# Interface Chemistry of a Minibinder Against a Xanthomonas DUF6869 Protein

The starting design was a 70-residue helical minibinder, modelled with its fourth helix lying against the target, a DUF6869 domain-containing protein from Xanthomonas. All structures, and all judgements of whether a substitution helped, harmed or preserved binding, came from computation rather than measurement.

Target sequence: MQGLSKRCLVLGNASTAKRSKTKMTMNMTPNDDLALASAWIELQHIPVETSNYDTLASAAVNLNNLCLTDEDRAWNLVKAVFESSSDEWVIENLGAGPVESLLDFHPSVTIKKIERYVAERPDFKKVLAHVWTSRLSTEHQQALSKSMR

Starting binder sequence: SKLKSLIELYPPEIEDFLLDVIDFAEKNPKPSDEKQKEQIEKFVEKYKDLDVDPLVLFEIARFIIRLGQQ

This is the structural model for those sequences.
Amino acid sequence: MQGLSKRCLVLGNASTAKRSKTKMTMNMTPNDDLALASAWIELQHIPVETSNYDTLASAAVNLNNLCLTDEDRAWNLVKAVFESSSDEWVIENLGAGPVESLLDFHPSVTIKKIERYVAERPDFKKVLAHVWTSRLSTEHQQALSKSMR
Amino acid sequence: SKLKSLIELYPPEIEDFLLDVIDFAEKNPKPSDEKQKEQIEKFVEKYKDLDVDPLVLFEIARFIIRLGQQ
């Protein structure tokens, strides 16, 4: 354990995160963000298949872990996905997947990022339509509601 | 099932939790949001003695169930 308390285990723990970091060589640049965003988009369209699902599923596990451990990087990936695809299934999964995860783990900072992004890209509200906000505090729900209108 | 292949991506300490979630996801490919939330909360409570943040367990469960909807 990386000095984590008894009640705290990172997604995939230190050993799995270390293996993921080794496999990914992560100092992500904008081009690396585009590549991972494209892989995540591809996964949304692939039915569960025998041979390749595990490889593609690890990209989704990685993004989900970043929502906890590196919210700025995860947010950049959310934006890259949104800017790379207008597909409604991708938009639904973006909202119900990593956007909800960011709000669960980092509500205050994520709400501010959403407000800023919606001000420049109002069509991001399509993603927010798929976000279930009932787990947020009343104050955070009210703050986010301005962006969801 | 294909969702069981995900178990190797997570620490072995949560394997029983993952198996319960995967079983639910395979039996319920299109759960309502309320049914999903209620069932995930039951799993998190069942495994509350694990040395894992309950929010992390909740998010892993939610993630797996959504993969099962594909």

Residues below belong to the binder unless marked as the target's. On helix 4, R62 formed a salt bridge with target E100, E59 lay against target S101, D104 and F105, and F63 rested on target A60, V61 and N64. Helix 1 reached target V48 and D54 through K2 and S5, while D33 and K37 of helix 3 leaned on target W132. Each mutant was made from, and compared with, the best design so far, called the reference.

## Helices 3 and 4

The first mutant combined I14->Y, I60->V and R66->N. The loop residue I14 had no stable partner, I60 touched target L11, and R66 hydrogen-bonded to target N93 while resting on target A96. This mutant ranked lower than the starting design. Y14 only grazed target L11, V60 kept its contact there, and N66 bonded to the backbone of target A96. Shortening residue 66 may have cost a useful bond to target N93, although that substitution was not tested alone.

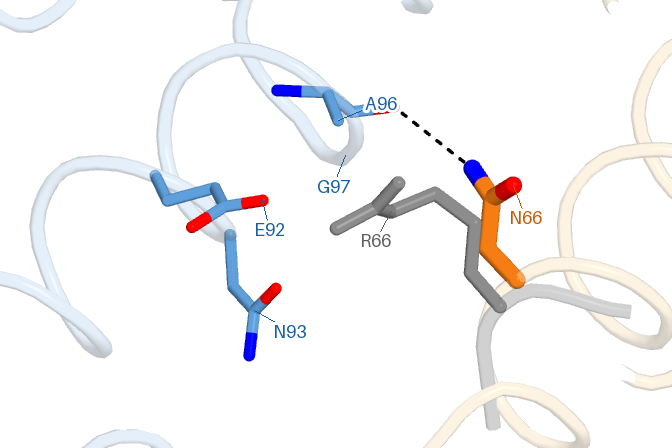
R66->N beside target E92, N93, A96 and G97, with the old side chain gray, the new one orange and target residues blue. Dashes in these pictures mark polar contacts in a single prediction; the text counts only contacts that most of the models share.

Q36->E placed a negative charge at a helix 3 position with no lasting target contact. The result was inferior by the score. The complex could not be modelled with confidence, so the contacts offered no explanation.

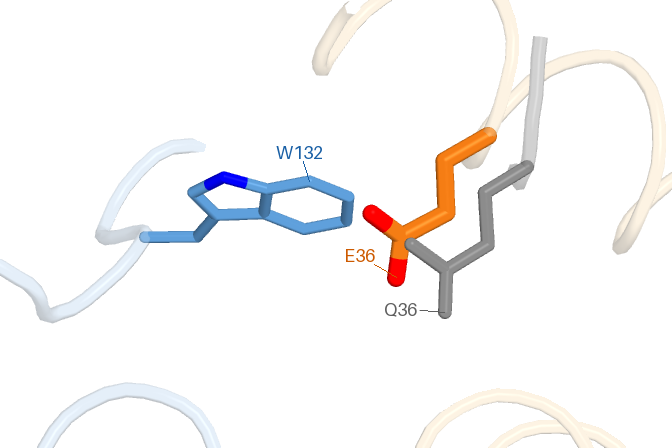
Q36->E near target W132.

In the same helix, E34->V replaced a glutamate that just brushed target W132. By the model, this mutant was less likely to bind. Its placement was also uncertain. Valine's poor helix propensity was one possible cause.

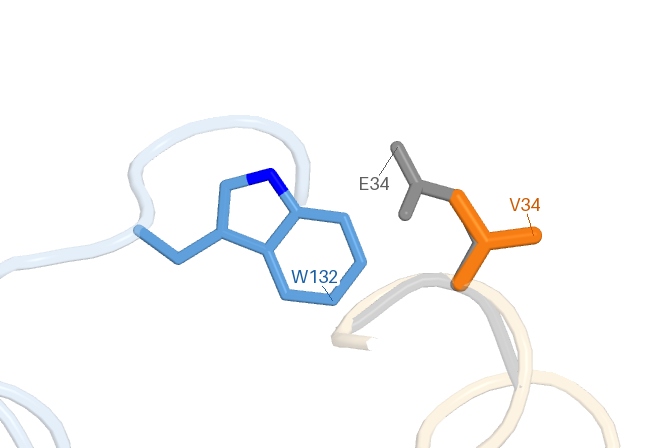
E34->V near target W132, with the mutant overlaid on the reference pose.

R62->V removed the arginine that paired with target E100 and hydrogen-bonded to target S101 and the backbone of target A96 and G97. The mutant ranked far lower, and no reliable pose emerged. A short, nonpolar side chain can supply neither the charge nor the hydrogen bonds, which suggested that R62 anchored helix 4.

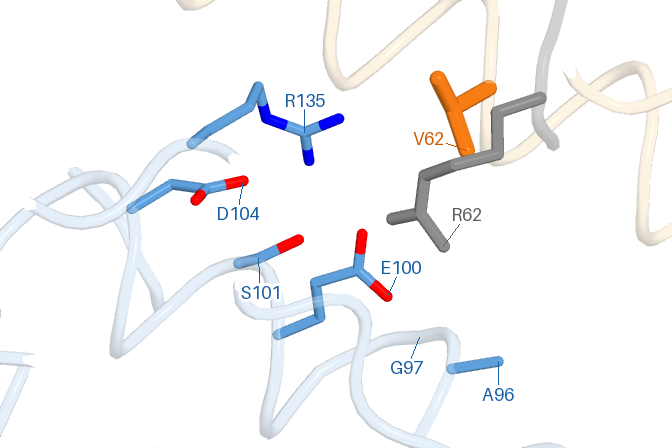
R62->V among target A96, G97, E100, S101, D104 and R135.

## Helix 1 and the loops

L3->Y, P11->I and D51->Y altered three marginal contacts: L3 with target Y53, P11 with target L9 and G12, and D51 with the target's N-terminal residues. The combination proved inferior by the score. In a shifted pose, Y3 met target V48, while I11 and Y51 made backbone hydrogen bonds to target V10 and R7, respectively. However, V56 and I60 left target L11, and R62 lost its bond to target S101. The new peripheral contacts apparently came at the expense of helix 4.

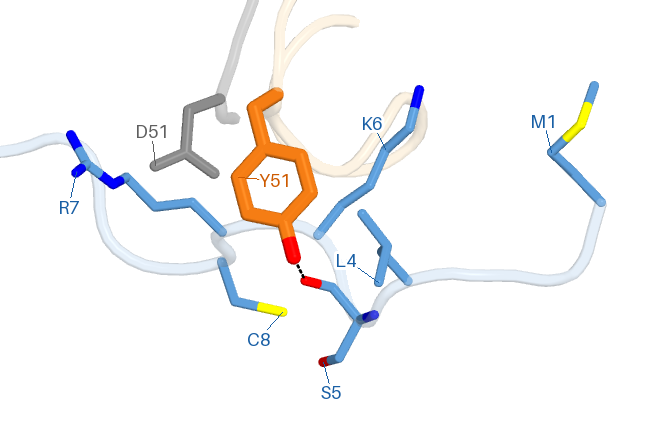
D51->Y beside target M1 and L4 through C8.

The next mutant carried K2->R, L9->M and L67->K. K2 had lain against target V48 and E49 and bonded to the backbone of target T50. L9 had skimmed target G12, S58 and V61, and L67, on helix 4, had skimmed target Y53. The model judged binding far less likely. Without a dependable structure, the loss could not be assigned to any one substitution.

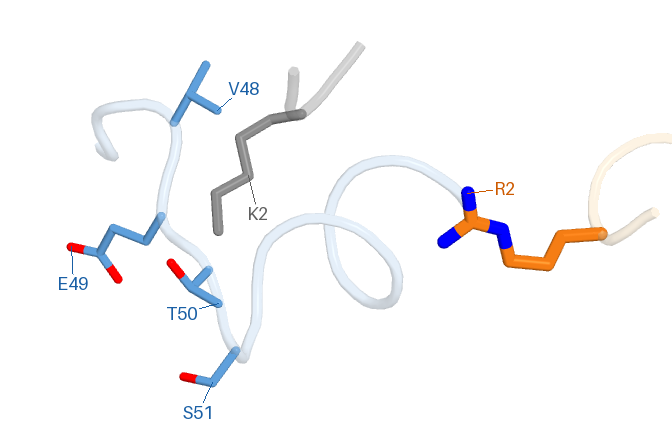
K2->R near target V48, E49, T50 and S51, overlaid on the reference pose.

E8->K reversed the charge of a helix 1 residue that had no persistent partner. This mutant ranked far higher and became the reference. K8 formed a salt bridge with target D54, and the binder shifted so that L9 reached target A57 and both Q36 and F58 met target W132. E59 meanwhile lost its hydrogen bond to target S101 and its packing against target D104 and F105. The gain probably reflected both the complementary charge and the new seating that came with it.

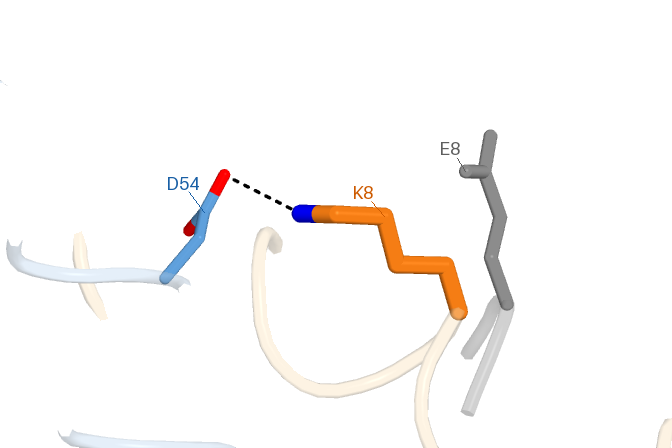
E8->K beside target D54.

## The flanks of helix 4 and the acidic patch

With K8 in place, D33->L exchanged an aspartate lying on target W132 for a hydrophobic residue of similar size. It was far inferior by the score. L33 still touched the tryptophan, but the binder moved: L9, Q36 and F58 gave up their new contacts, and E59 regained its old ones. The substitution therefore seemed to undo the seating brought by K8, however suitable leucine looked beside an aromatic ring.

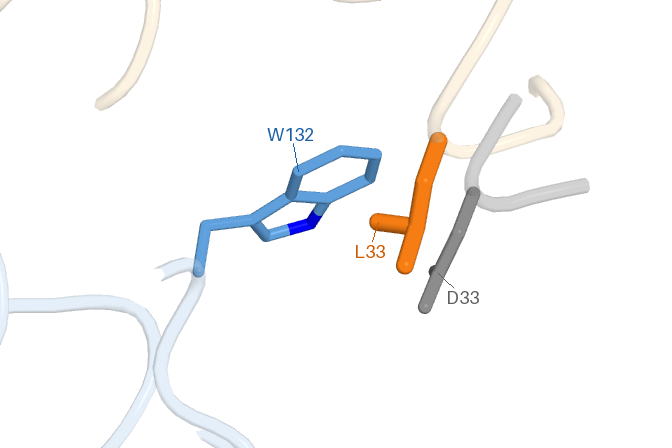
D33->L against target W132.

D53->L changed a loop residue, just before helix 4, that made only glancing contact with target L4. The mutant ranked lower. L53 settled against target K6, but this did not explain the decline. One possibility was that an acidic residue better suited the loop or the target's basic N-terminal segment.

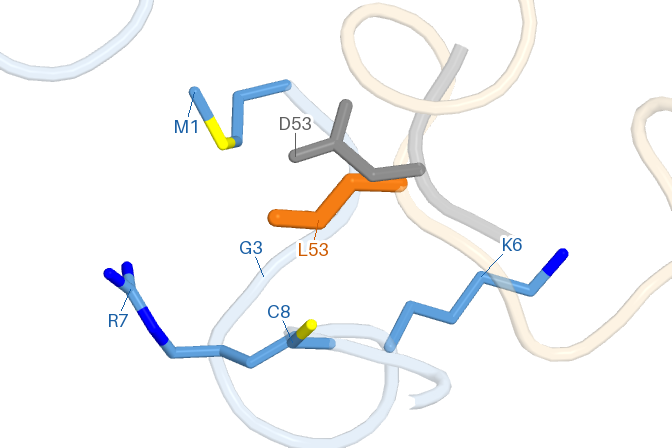
D53->L near target M1, G3, K6, R7 and C8.

L9->F, Q36->E and K37->E were then made together. In the reference, L9 touched target A57, S58 and V61 and shared a backbone hydrogen bond with target G12, while Q36 and K37 both lay on target W132. Binding became far less likely, by the model. F9 retained target S58 and V61, but in a shifted pose E36 and F58 lost the tryptophan and E37 scarcely reached it. E59 again pressed against target D104. As with D33->L, a large decline accompanied thinner packing around target W132, a plausible shared cause.

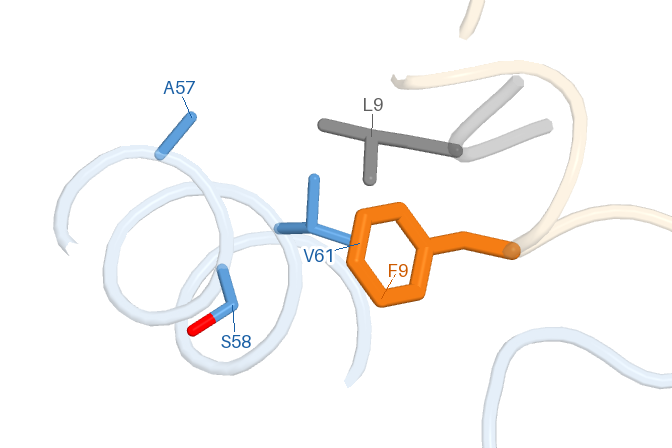
L9->F beside target A57, S58 and V61.

A related mutant joined L9->F and K37->E with E59->K. The first two again altered contacts with target V61 and W132, while E59 had rested on target E100 and S101, close to the negative charges of both target E100 and D104. This combination was superior by the score and became the reference. K59 formed salt bridges with both acids, despite lying near target R135. F9 covered target D54, S58 and V61, and E37 stayed on target W132 while hydrogen-bonding to target S134, although R62 lost a bond to the backbone of target H130.

Turning repulsion into attraction at position 59 was the likeliest reason for the gain. The comparison with the preceding mutant did not isolate it, however, because this one also kept Q36, whose replacement by glutamate had been unfavorable alone.

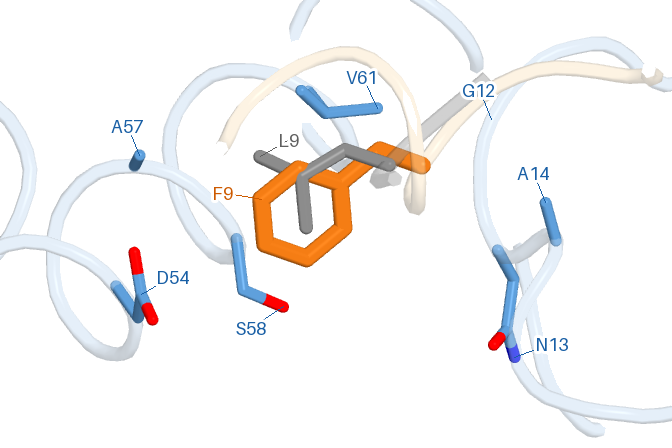
L9->F among target G12, N13, A14, D54, A57, S58 and V61.

## Contacts around target L11, A96 and W132

P11->E replaced a loop proline that rested on target L11. The mutant ranked about level with the reference, which was retained. E11 kept the same partner, I14 and D51 gained contacts with target L11 and R7, respectively, and K2 lost target Y53. The proline ring thus appeared unnecessary for this contact.

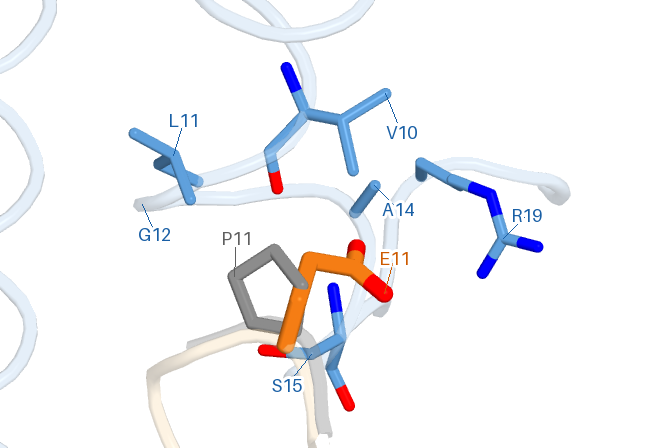
P11->E near target V10, L11, G12, A14, S15 and R19.

D33->Y, K48->V and R62->Y affected three separate regions. D33 had touched target W132, and the loop residue K48 had made a backbone hydrogen bond to target K6. R62 had lain against target A96, E100 and W132, bonding to the first and pairing with the second. The mutant was far inferior by the score. Y33 found a hydrogen bond to target E92, but V48 had no stable partner, Y62 kept only its packing on target A96, and Q36 and F58 left target W132. Loss of the arginine's salt bridge was a likely contributor, in keeping with R62->V, though the other substitutions may have shared the cost.

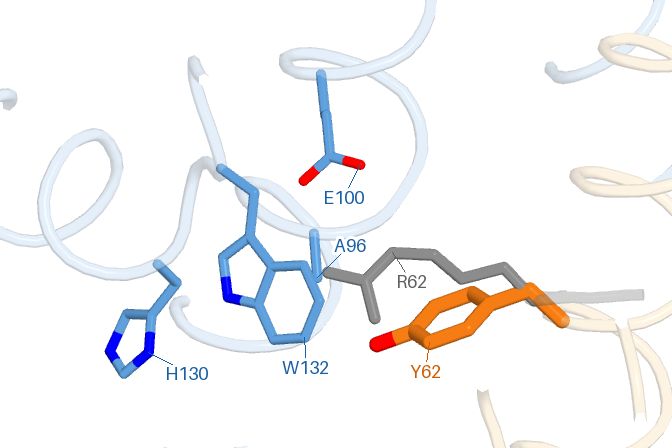
R62->Y among target A96, E100, H130 and W132.

R62->Y was also combined with Y10->P and L67->F, which replaced residues in contact with target L11 and L43, respectively. This mutant ranked far lower and could not be placed reliably on the target. The missing arginine was again a suspect, but a proline restricting the loop or a bulkier residue at position 67 could not be excluded.

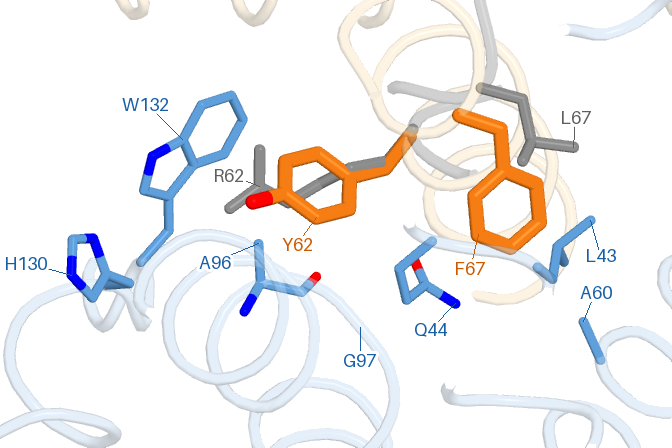
R62->Y and L67->F near target L43, Q44, A60, A96, G97, H130 and W132, overlaid on the reference pose.

Another mutant carried F9->I, P54->A and R66->F. F9 had covered target D54, S58 and V61, and P54, at the start of helix 4, had grazed target K6. R66 had lain along target W89 and A96, with a salt bridge to target E92 and a hydrogen bond to target N93. The model found this mutant far less likely to bind. The pose shifted, I9 met target A57 and V61, and A54 had no regular contact. F66 rested on target W89 and N93 but could make neither polar interaction. Both replacements of R66 had now lost the bond to target N93 and ranked lower, hinting that arginine suited the site, although neither was made alone.

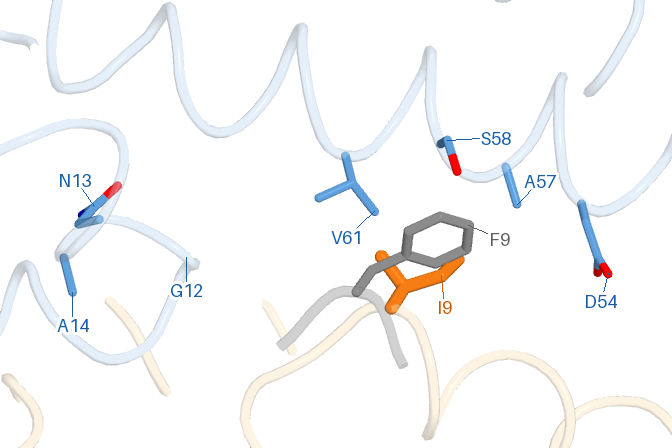
F9->I among target G12, N13, A14, D54, A57, S58 and V61.

E37->F put an aromatic ring in place of the glutamate that touched target W132 and hydrogen-bonded to target S134. By the score it was roughly equivalent, and it was not carried forward. F37 kept the tryptophan contact without the hydrogen bond, suggesting that the bond was dispensable or that the ring compensated for it.

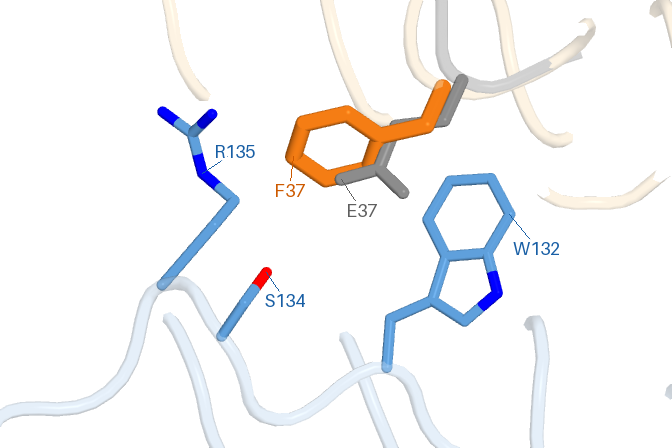
E37->F beside target W132, S134 and R135.

## The interface as a whole

The best design overall carried E8->K, L9->F, K37->E and E59->K. It ranked far higher than the starting design, and its interface was predicted with confidence.

Final binder sequence: SKLKSLIKFYPPEIEDFLLDVIDFAEKNPKPSDEKQEEQIEKFVEKYKDLDVDPLVLFKIARFIIRLGQQ

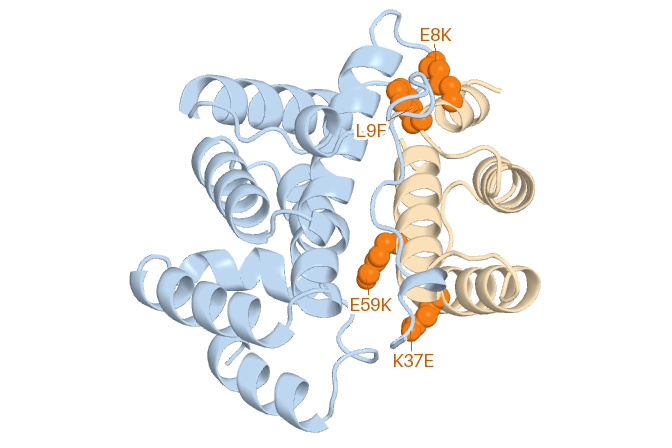
The final complex, with the target pale blue, the binder pale orange and side chains that differ from the start shown as orange spheres.

The predictions favored long, positively charged side chains opposite the target's acids: K8 at target D54, K59 at target E100 and D104, R62 at target E100, and R66 at target E92. Single substitutions supported K8 and R62 directly, whereas the case for K59 and R66 rested on combinations. Around these charges, the favored design placed hydrophobic F9 on target V61, L55 and V56 on target F105, and F63 on target A60. It also gathered D33, Q36, E37 and F58 around target W132.

Position 11 tolerated proline or glutamate, and position 37 glutamate or phenylalanine. The predictions disfavored uncharged replacements for R62 or R66, glutamate at position 36, and hydrophobic replacements for D33, E34 or D53. They also argued against adding loop contacts that disturbed helix 4, or making changes that loosened the packing around target W132.